# Fitting a minibinder to a strand edge and its hydrophobic neighbours

How does a small protein satisfy the edge of a beta sheet while also covering the greasy side chains around it? Backbone hydrogen bonds demand precise alignment, and hydrophobic surfaces demand a matching shape. That was the problem posed by our target, a bacterial 3-demethylubiquinone-9 3-methyltransferase, or possibly one domain of it.

The target sequence: MVRHRSAGGRRVLTPPEYTDAVSLEIRCDTQKELDHYWNRLLAGGGREVQCGWLIDRYGVRWQVTPHMLYDLARGDDPEAARRAFTAMMSMVKLDVATLEAAARGD

The starting minibinder, 74 residues long: GRFRGDPSEVLRASLAAASVEIPLEDPPVRLRLAGPLSPGFFDSTPEERRAAFDEASSPEGLARLRRIARELLR

The predicted pose of the binder on its target:
Amino acid sequence: MVRHRSAGGRRVLTPPEYTDAVSLEIRCDTQKELDHYWNRLLAGGGREVQCGWLIDRYGVRWQVTPHMLYDLARGDDPEAARRAFTAMMSMVKLDVATLEAAARGD
Amino acid sequence: GRFRGDPSEVLRASLAAASVEIPLEDPPVRLRLAGPLSPGFFDSTPEERRAAFDEASSPEGLARLRRIARELLR
């Protein structure tokens, strides 16, 4: 819990105001899993951001990311990684098939 | 803010960044508290990112995030 500065007591113990400085990550194996978490996290007042990022109704930032992007980042084909990451820059919710096609050069 | 750097560097930085695993049992999902990102991905300063990560990863911070995540993901 992030505490606001207090002037003489507990009366200022309020929920933290979350920022882009930290986030919660979910690494997904399938598009179905990714879609499920994306929709759950946005329900009730969430906001989409960019590149697999969203803000939930409490202000917490999230990354909902397919595991294949991390595999590419650790892999030995930097051009495939660059193509997939470039495609990611034009997305909000990440689409695995599109990222895989970009990695292949399609 | 929006991303302005090399996306592969952002992902590699996320892999190398300090993180805390937050396992949930219901639903069964493994969360990862990520931060601080070193590139200027957003408008925060390094000091703000470190302070935010320390607060979020404190026992009280983690408990709050776990409650939020459990509510959202159930």
């Amino acid at each position: 819990m992030v505490r606001h500065r207090s002037a003489g007591g507990r009366r200022v113990l309020t929920p933290p105001e979350y920022t882009d400085a930290v986030s919660l990550e979910i690494r997904c194996d399938t598009q179905k899993e990714l879609d499920h978490y994306w929709n759950r996290l946005l329900a009730g007042g969430g906001r989409e951001v960019q590149c697999g990022w969203l803000i939930d109704r409490y202000g917490v930032r999230w990354q909902v990311t397919p595991h294949m992007l991390y595999d590419l980042a650790r892999g030995d084909d930097p051009e495939a990684a660059r193509r997939a990451f470039t495609a990611m820059m034009s997305m909000v919710k990440l689409d695995v098939a599109t990222l895989e096609a970009a990695a292949r050069g399609d | 803010g929006r991303f302005r750097g090399d996306p592969s560097e952002v992902l590699r930085a996320s892999l190398a960044a300090a993180s805390v695993e937050i396992p949930l049992e219901d639903p069964p999902v493994r969360l990862r508290l990520a931060g601080p990102l070193s590139p200027g991905f957003f408008d925060s300063t390094p000091e703000e990112r470190r302070a935010a990560f320390d607060e979020a990863s404190s026992p009280e911070g983690l408990a709050r995030l776990r409650r939020i995540a459990r509510e959202l993901l159930r």

Every structure and binding effect here was computed, not measured.

At the outset, the binder's second strand paired with the target's Ser23 and Glu25. Its first helix lay against a helical patch around target Tyr70 and Phe85, and its third helix covered target Leu41, Tyr58, Val60 and Trp62. Each trial was made on the best design so far, which I'll call the reference, and was compared with it.

## The helices and the rim

Trial 1 put aspartate in place of Ser8 and phenylalanine in place of Leu11, in the binder's first helix. Both old residues touched target Phe85, and the leucine also reached Leu69 and Tyr70. Our model suggested that the pair did not affect recognition of the target. Those contacts survived and the ring added target Met88, apparently to little benefit, so the starting design remained the reference.

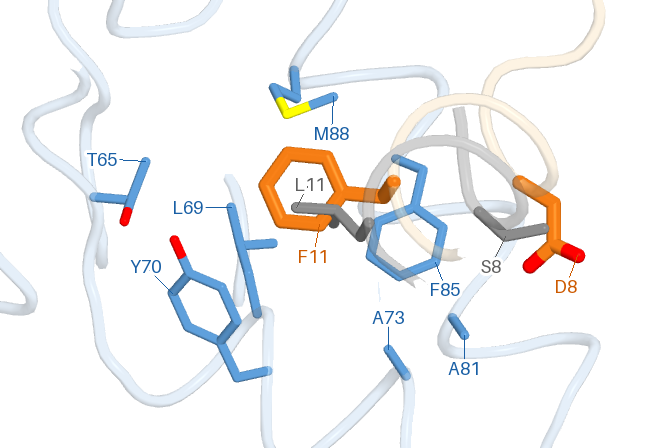
Aspartate in place of Ser8 and phenylalanine in place of Leu11, with old side chains gray, new ones orange, and target residues including Tyr70, Phe85 and Met88 blue. Here and below, any dashes link polar atoms that lie close in one sampled model; a bond that most other predictions lack is treated as absent in the text.

Trial 2 put leucine in place of Phe41, a loop residue resting on target Trp53, and glutamine in place of Leu73, which met target Leu41 from the third helix. Think of this pair as a predicted downgrade to binding. The new leucine found no lasting partner, the glutamine only grazed target Tyr37 and Arg40, and the binder shifted. Lost hydrophobic packing at either site could have been responsible.

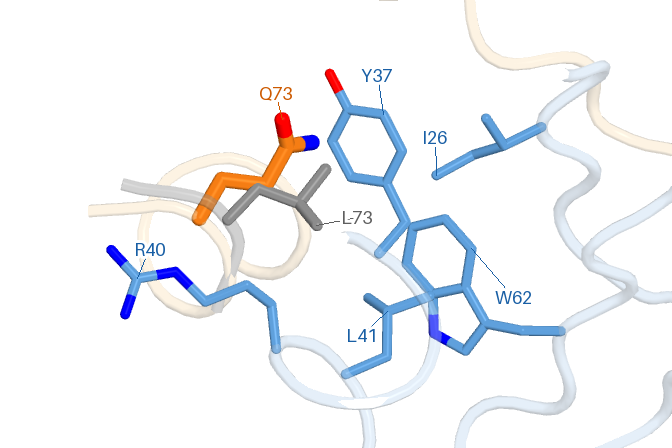
Glutamine in place of Leu73, with target Tyr37, Arg40 and Leu41.

Trial 3 put tryptophan in place of Arg49, which leaned on target Ala21 from the second helix, and aspartate in place of the terminal Arg74, whose backbone hydrogen-bonded to target Arg40. The combination was predicted to be binding-neutral. Both contacts persisted, as one might expect for a bond made by the backbone. The binder also moved, bringing its Asp6 into a salt bridge with target Arg82, without net benefit.

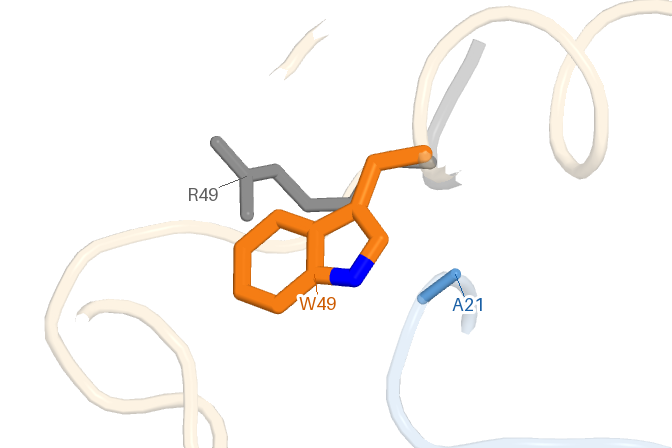
Tryptophan in place of Arg49, beside target Ala21.

Trial 4 put arginine in place of Glu55, a second-helix residue that just brushed target Val2. Now, when it came to this charge reversal, modelled binding stayed where it was. The arginine made no sustained contact, suggesting a position too peripheral for charge to matter.

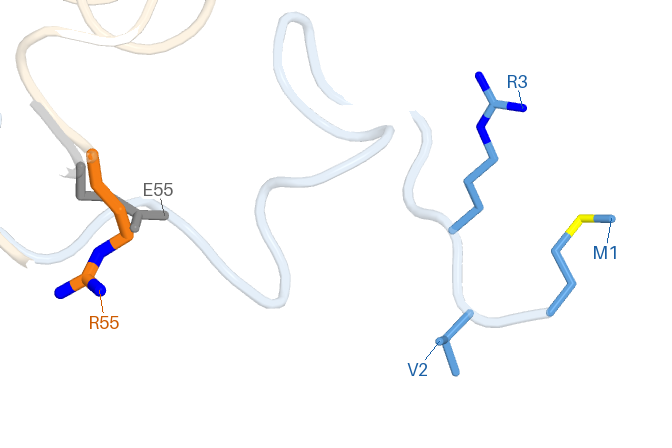
Arginine in place of Glu55, with target Met1, Val2 and Arg3.

Trial 5 put phenylalanine in place of Leu15, which lay against target Tyr70 and Arg74 from the first helix. By the model's reckoning, this variant was about as good a binder as the reference. The ring only skimmed target Arg27, Tyr70 and Ala73, so its extra surface seemingly went unused.

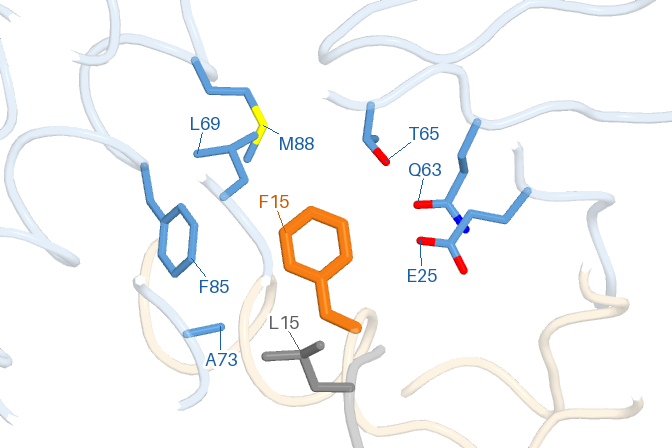
Phenylalanine in place of Leu15, with the old binder laid onto the new pose and target Thr65, Leu69 and Ala73 shown.

Trial 6 combined tyrosine in place of Phe3, a loop residue that grazed target Gln50, with phenylalanine in place of Leu11, which sat on the target's helical patch. The computed binding call was no change. The tyrosine reached target Met89 and the phenylalanine added Met88, but binder Phe41 left target Trp53, perhaps offsetting those gains.

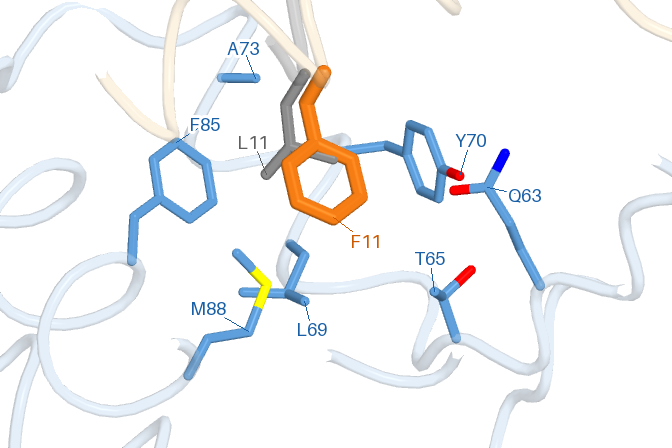
Phenylalanine in place of Leu11, among target Leu69, Tyr70, Phe85 and Met88.

Trial 7 isolated phenylalanine in place of Leu11, the neighbour of target Leu69, Tyr70 and Phe85. Our model suggested that recognition was essentially unaffected. The ring kept those partners and added target Thr65, Ala73 and Met88. Touching more residues need not help, and leucine probably supplied enough hydrophobic surface already.

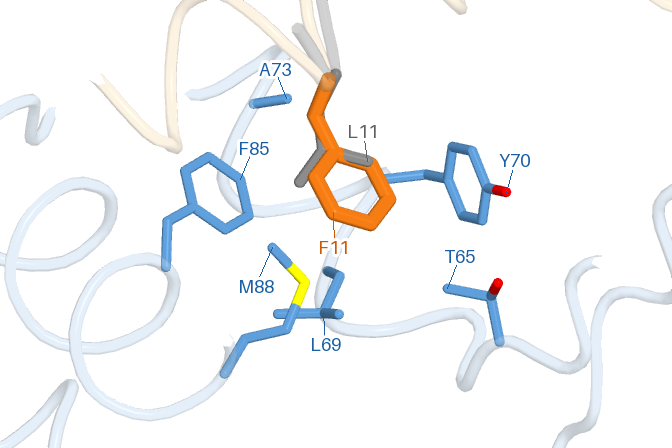
Phenylalanine in place of Leu11, with target Thr65, Leu69, Tyr70, Ala73, Phe85 and Met88.

Trial 8 paired phenylalanine in place of Leu11, on that same patch, with alanine in place of Glu71. This third-helix glutamate formed a salt bridge with target Arg57 and both hydrogen-bonded to and lay against Tyr58. Think of the pair as neutral for predicted binding. The ring matched leucine's contacts, while the alanine scarcely reached either partner. Binder Leu72 picked up target Arg57 and Trp62, which may have compensated.

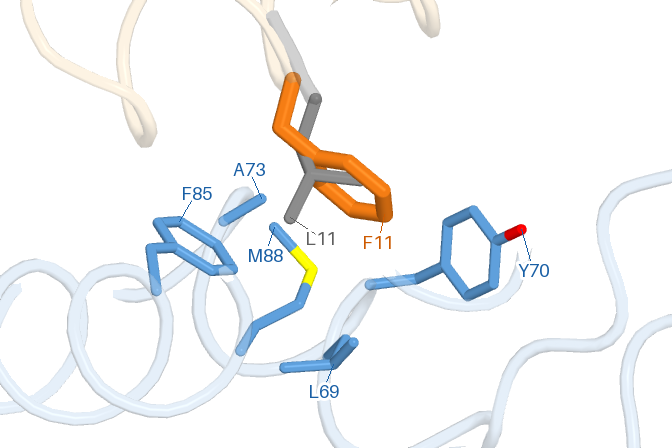
Phenylalanine in place of Leu11, near target Leu69, Tyr70 and Phe85.

Trial 9 put lysine in place of Glu55, at the rim beside target Val2. This substitution was binding-neutral in the model. Like arginine, lysine found no regular partner, which probably explained the indifference.

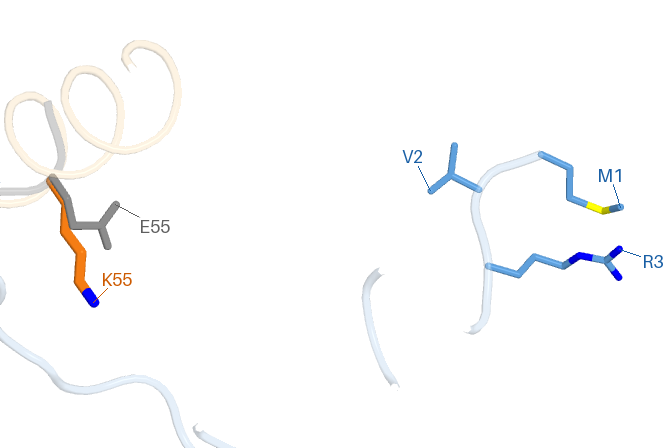
Lysine in place of Glu55, with target Met1, Val2 and Arg3.

## The paired strand and its surroundings

Trial 10 changed the binder's second strand, with glutamine in place of Leu31 and valine in place of Leu33. The former leucine had touched target Ile26 and Trp62, the latter Leu24. When it came to this pair, predicted binding got worse. The binder slid, leaving the glutamine on target Leu24 and the valine hardly reaching Ala21. A polar amide and a shorter side chain probably covered this greasy surface poorly, though their effects could not be separated.

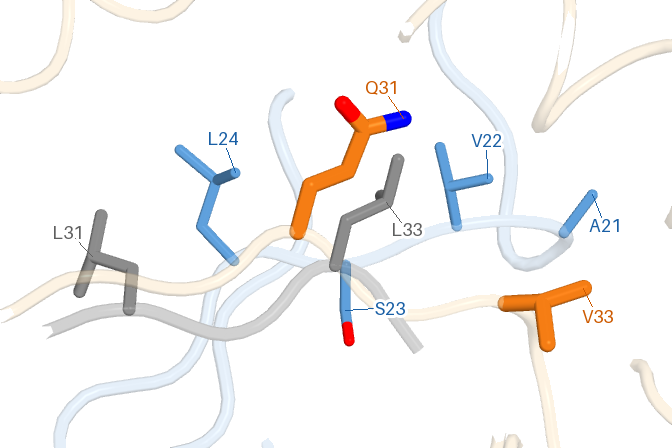
Glutamine in place of Leu31 and valine in place of Leu33, with the old binder laid onto the new pose beside target Ala21 through Leu24.

Trial 11 put isoleucine in place of Glu55, that glancing neighbour of target Val2. By the model's reckoning, the variant bound about as well as the reference, still the starting design. Isoleucine merely brushed target Pro16, so a hydrophobic group apparently had as little to gain here as a charged one.

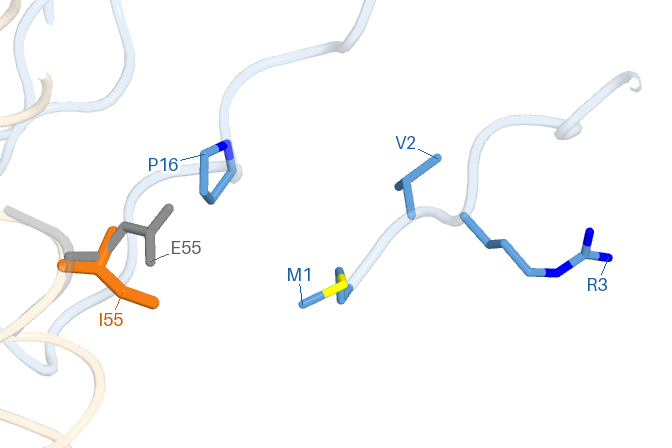
Isoleucine in place of Glu55, with target Val2, Arg3 and Pro16.

Trial 12 put tryptophan in place of Pro28, which sat in the loop before the second strand and had no consistent target contact. The computed binding call was a gain, and this variant became the reference. Curiously, the tryptophan only grazed target Glu25, Ile26 and Arg27, so its own contacts did not explain the result.

The binder had settled differently, however. Its Leu31 now lay on target Val22 and Leu24, its Val10 met target Phe85, and its Asp6 paired with target Arg82. Removing proline's backbone constraint, or adding bulk, may have favored this seating. The salt bridge alone was an unlikely cause, having appeared in trials 2 and 3 without a predicted gain.

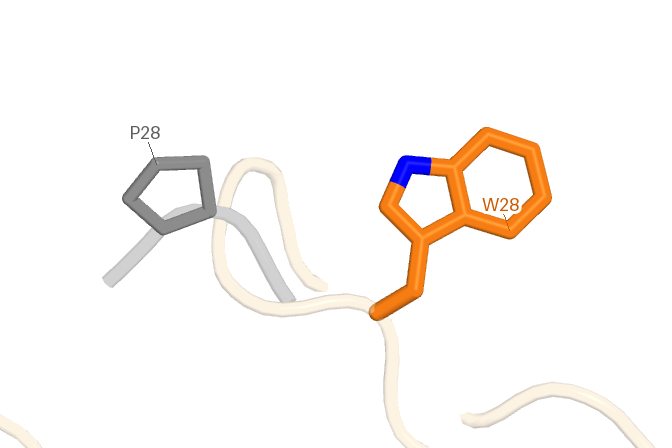
Tryptophan in place of Pro28, with the old binder laid onto the new pose and no target residue close enough to draw.

Trial 13 put isoleucine in place of Leu31, now seated on target Val22 and Leu24. Our model suggested that this hindered recognition. The isoleucine met target Leu24, Ile26 and Trp62, and the binder shifted, recovering several of the starting design's contacts while its Pro27 left target Ile26 and Tyr37. Since both side chains are hydrophobic and equal in size, isoleucine's branch next to the backbone was the likely difficulty.

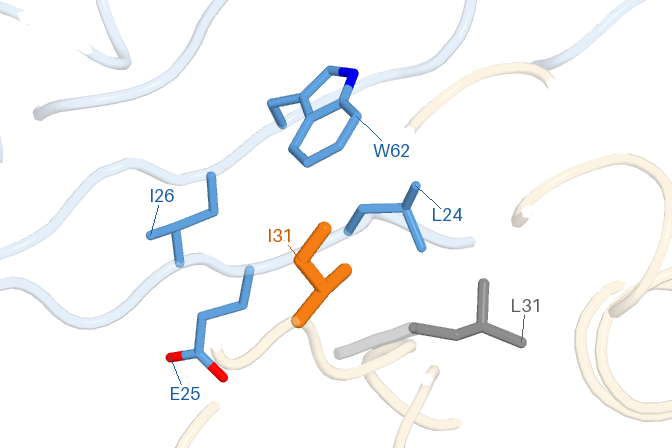
Isoleucine in place of Leu31, with the old binder laid onto the new pose beside target Leu24, Ile26 and Trp62.

## The sheet face and the helical patch

Trial 14 put glutamine in place of Leu65 and leucine in place of Ile68, in the third helix. Both old residues touched target Tyr18 and Val60, with the first also on Leu24 and the second on Tyr58. Think of this pair as a large downgrade to predicted binding. The glutamine kept only target Leu24, and the leucine only Tyr58. Losing their hold on the shared hydrophobic partners probably hurt, whether through added polarity, altered shape or both.

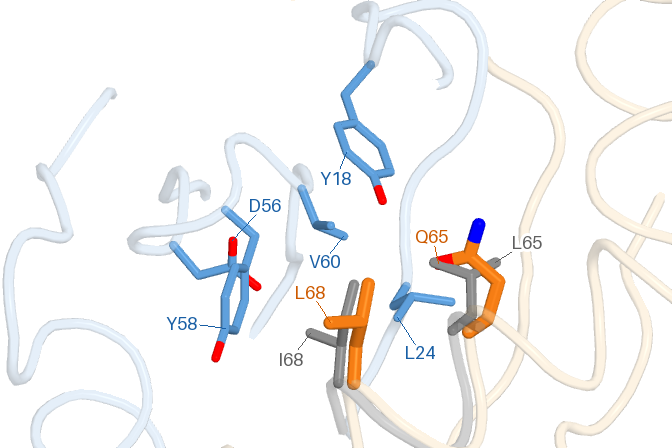
Glutamine in place of Leu65 and leucine in place of Ile68, with target Tyr18, Leu24, Tyr58 and Val60.

Trial 15 put asparagine in place of Leu15, which rested on target Tyr70, and tryptophan in place of Leu33, by now only brushing target Ala21. The pair was a heavy loss for predicted binding. Each new residue kept much the same contact, leaving the size of the loss poorly explained. Elsewhere, binder Arg12 lost its hydrogen bond to the backbone of target Ala73, and binder Arg30 approached the like-charged target Arg27. Either might have contributed.

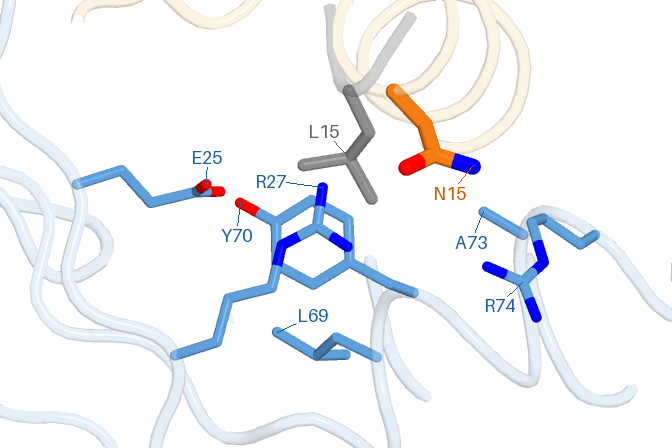
Asparagine in place of Leu15, near target Leu69, Tyr70 and Ala73.

Trial 16 put threonine in place of Asp6, the loop partner of target Arg82, and lysine in place of Leu31, which covered target Val22 and Leu24. Now, when it came to these substitutions, modelled binding got far worse. Neither new side chain held onto the target. Giving up a salt bridge and a hydrophobic contact together plausibly accounted for the damage.

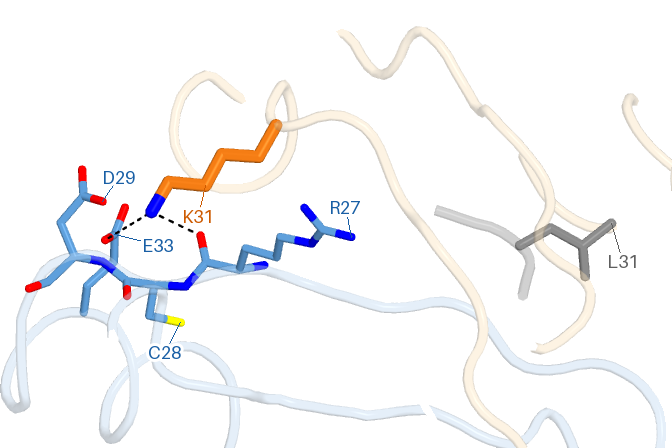
Lysine in place of Leu31, with the old binder laid onto the new pose and target Arg27, Cys28, Asp29 and Glu33 shown.

Trial 17 again put lysine in place of Leu31, over target Val22 and Leu24, along with aspartate in place of Glu71, the partner of target Arg57 and Tyr58. By the model's reckoning, this variant was a far weaker binder than the reference. The aspartate preserved the salt bridge and hydrogen bond, but the lysine had no stable contact and the binder moved. Since position 71 had tolerated alanine in trial 8, albeit in the earlier pose, suspicion fell mainly on placing a charge at hydrophobic position 31.

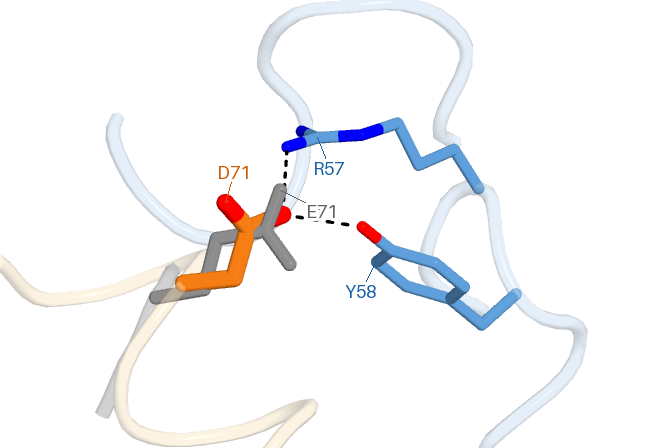
Aspartate in place of Glu71, beside target Arg57 and Tyr58.

Trial 18 put phenylalanine in place of Leu15, on target Tyr70, and alanine in place of Ser38, a loop residue that touched target Trp53 and hydrogen-bonded to the backbone of Asp20. The computed binding call was a gain, and both substitutions joined Trp28 in the reference. The ring nestled among target Thr65, Leu69, Tyr70 and Ala73, while the alanine kept Trp53 and gave up the hydrogen bond. The same phenylalanine had been neutral in trial 5, so the newer seating may have given it a better fit, although the alanine could also have been responsible.

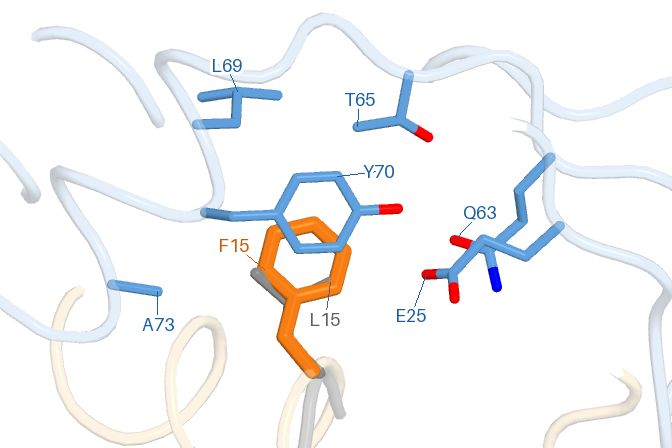
Phenylalanine in place of Leu15, among target Thr65, Leu69, Tyr70 and Ala73.

Trial 19 put phenylalanine in place of Leu11, which in this reference touched target Ala73 and Phe85. Our model suggested no real effect on recognition, and the leucine stayed. The ring added target Leu69, Tyr70 and Met88, but binder Phe3 left target Phe85 and nearby residues exchanged partners. The extra bulk seemed to redistribute packing without improving it.

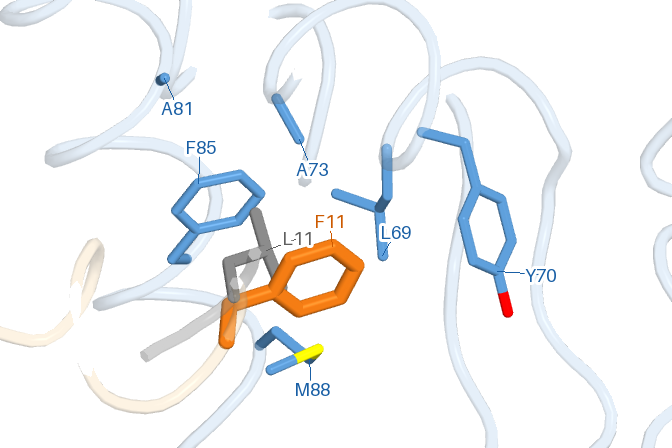
Phenylalanine in place of Leu11, with target Leu69, Tyr70, Ala73, Phe85 and Met88.

## The whole interface

The best design overall came from trial 18, with phenylalanine in place of Leu15, tryptophan in place of Pro28 and alanine in place of Ser38. It was predicted to bind far better than the starting design, and its interface was modelled with confidence.

Its sequence: GRFRGDPSEVLRASFAAASVEIPLEDPWVRLRLAGPLAPGFFDSTPEERRAAFDEASSPEGLARLRRIARELLR

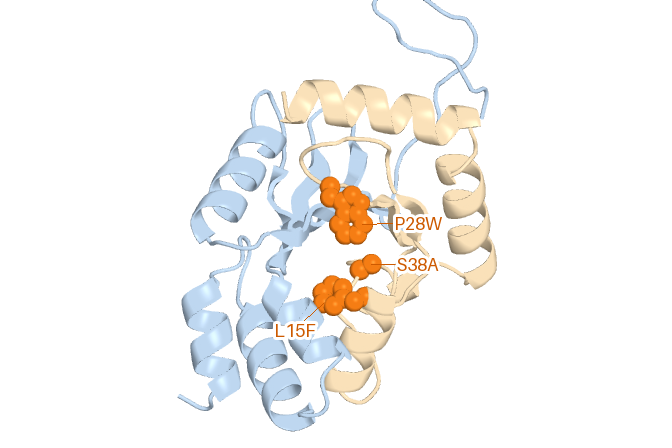
The whole final complex, with the target pale blue, the binder pale orange and the side chains that differ from the start as orange spheres.

So what did this target want? Along the strand edge, the predictions favored backbone pairing of binder Arg30, Arg32 and Ala34 with target Glu25, Ser23 and Ala21, a register two residues away from the starting one. They favored tryptophan over proline at binder position 28, and leucine at 31 to cover target Val22 and Leu24. Every variant that replaced that leucine fared worse, even with isoleucine.

On either side, the predictions favored hydrophobic cover. Binder Leu65, Ile68, Leu72 and Leu73 spanned the surface around target Leu41, Tyr58, Val60 and Trp62. On the target's helical patch, leucine sufficed at binder position 11, while phenylalanine at 15 was favored in the company of Trp28 and Ala38. Binder position 55 was indifferent to everything tried.

What the predictions discouraged was polar or charged side chains at binder positions 15, 31, 65 and 73, although each of those warnings came from paired substitutions. They favored keeping those positions hydrophobic, and judging any larger side chain by how the whole binder sat with it.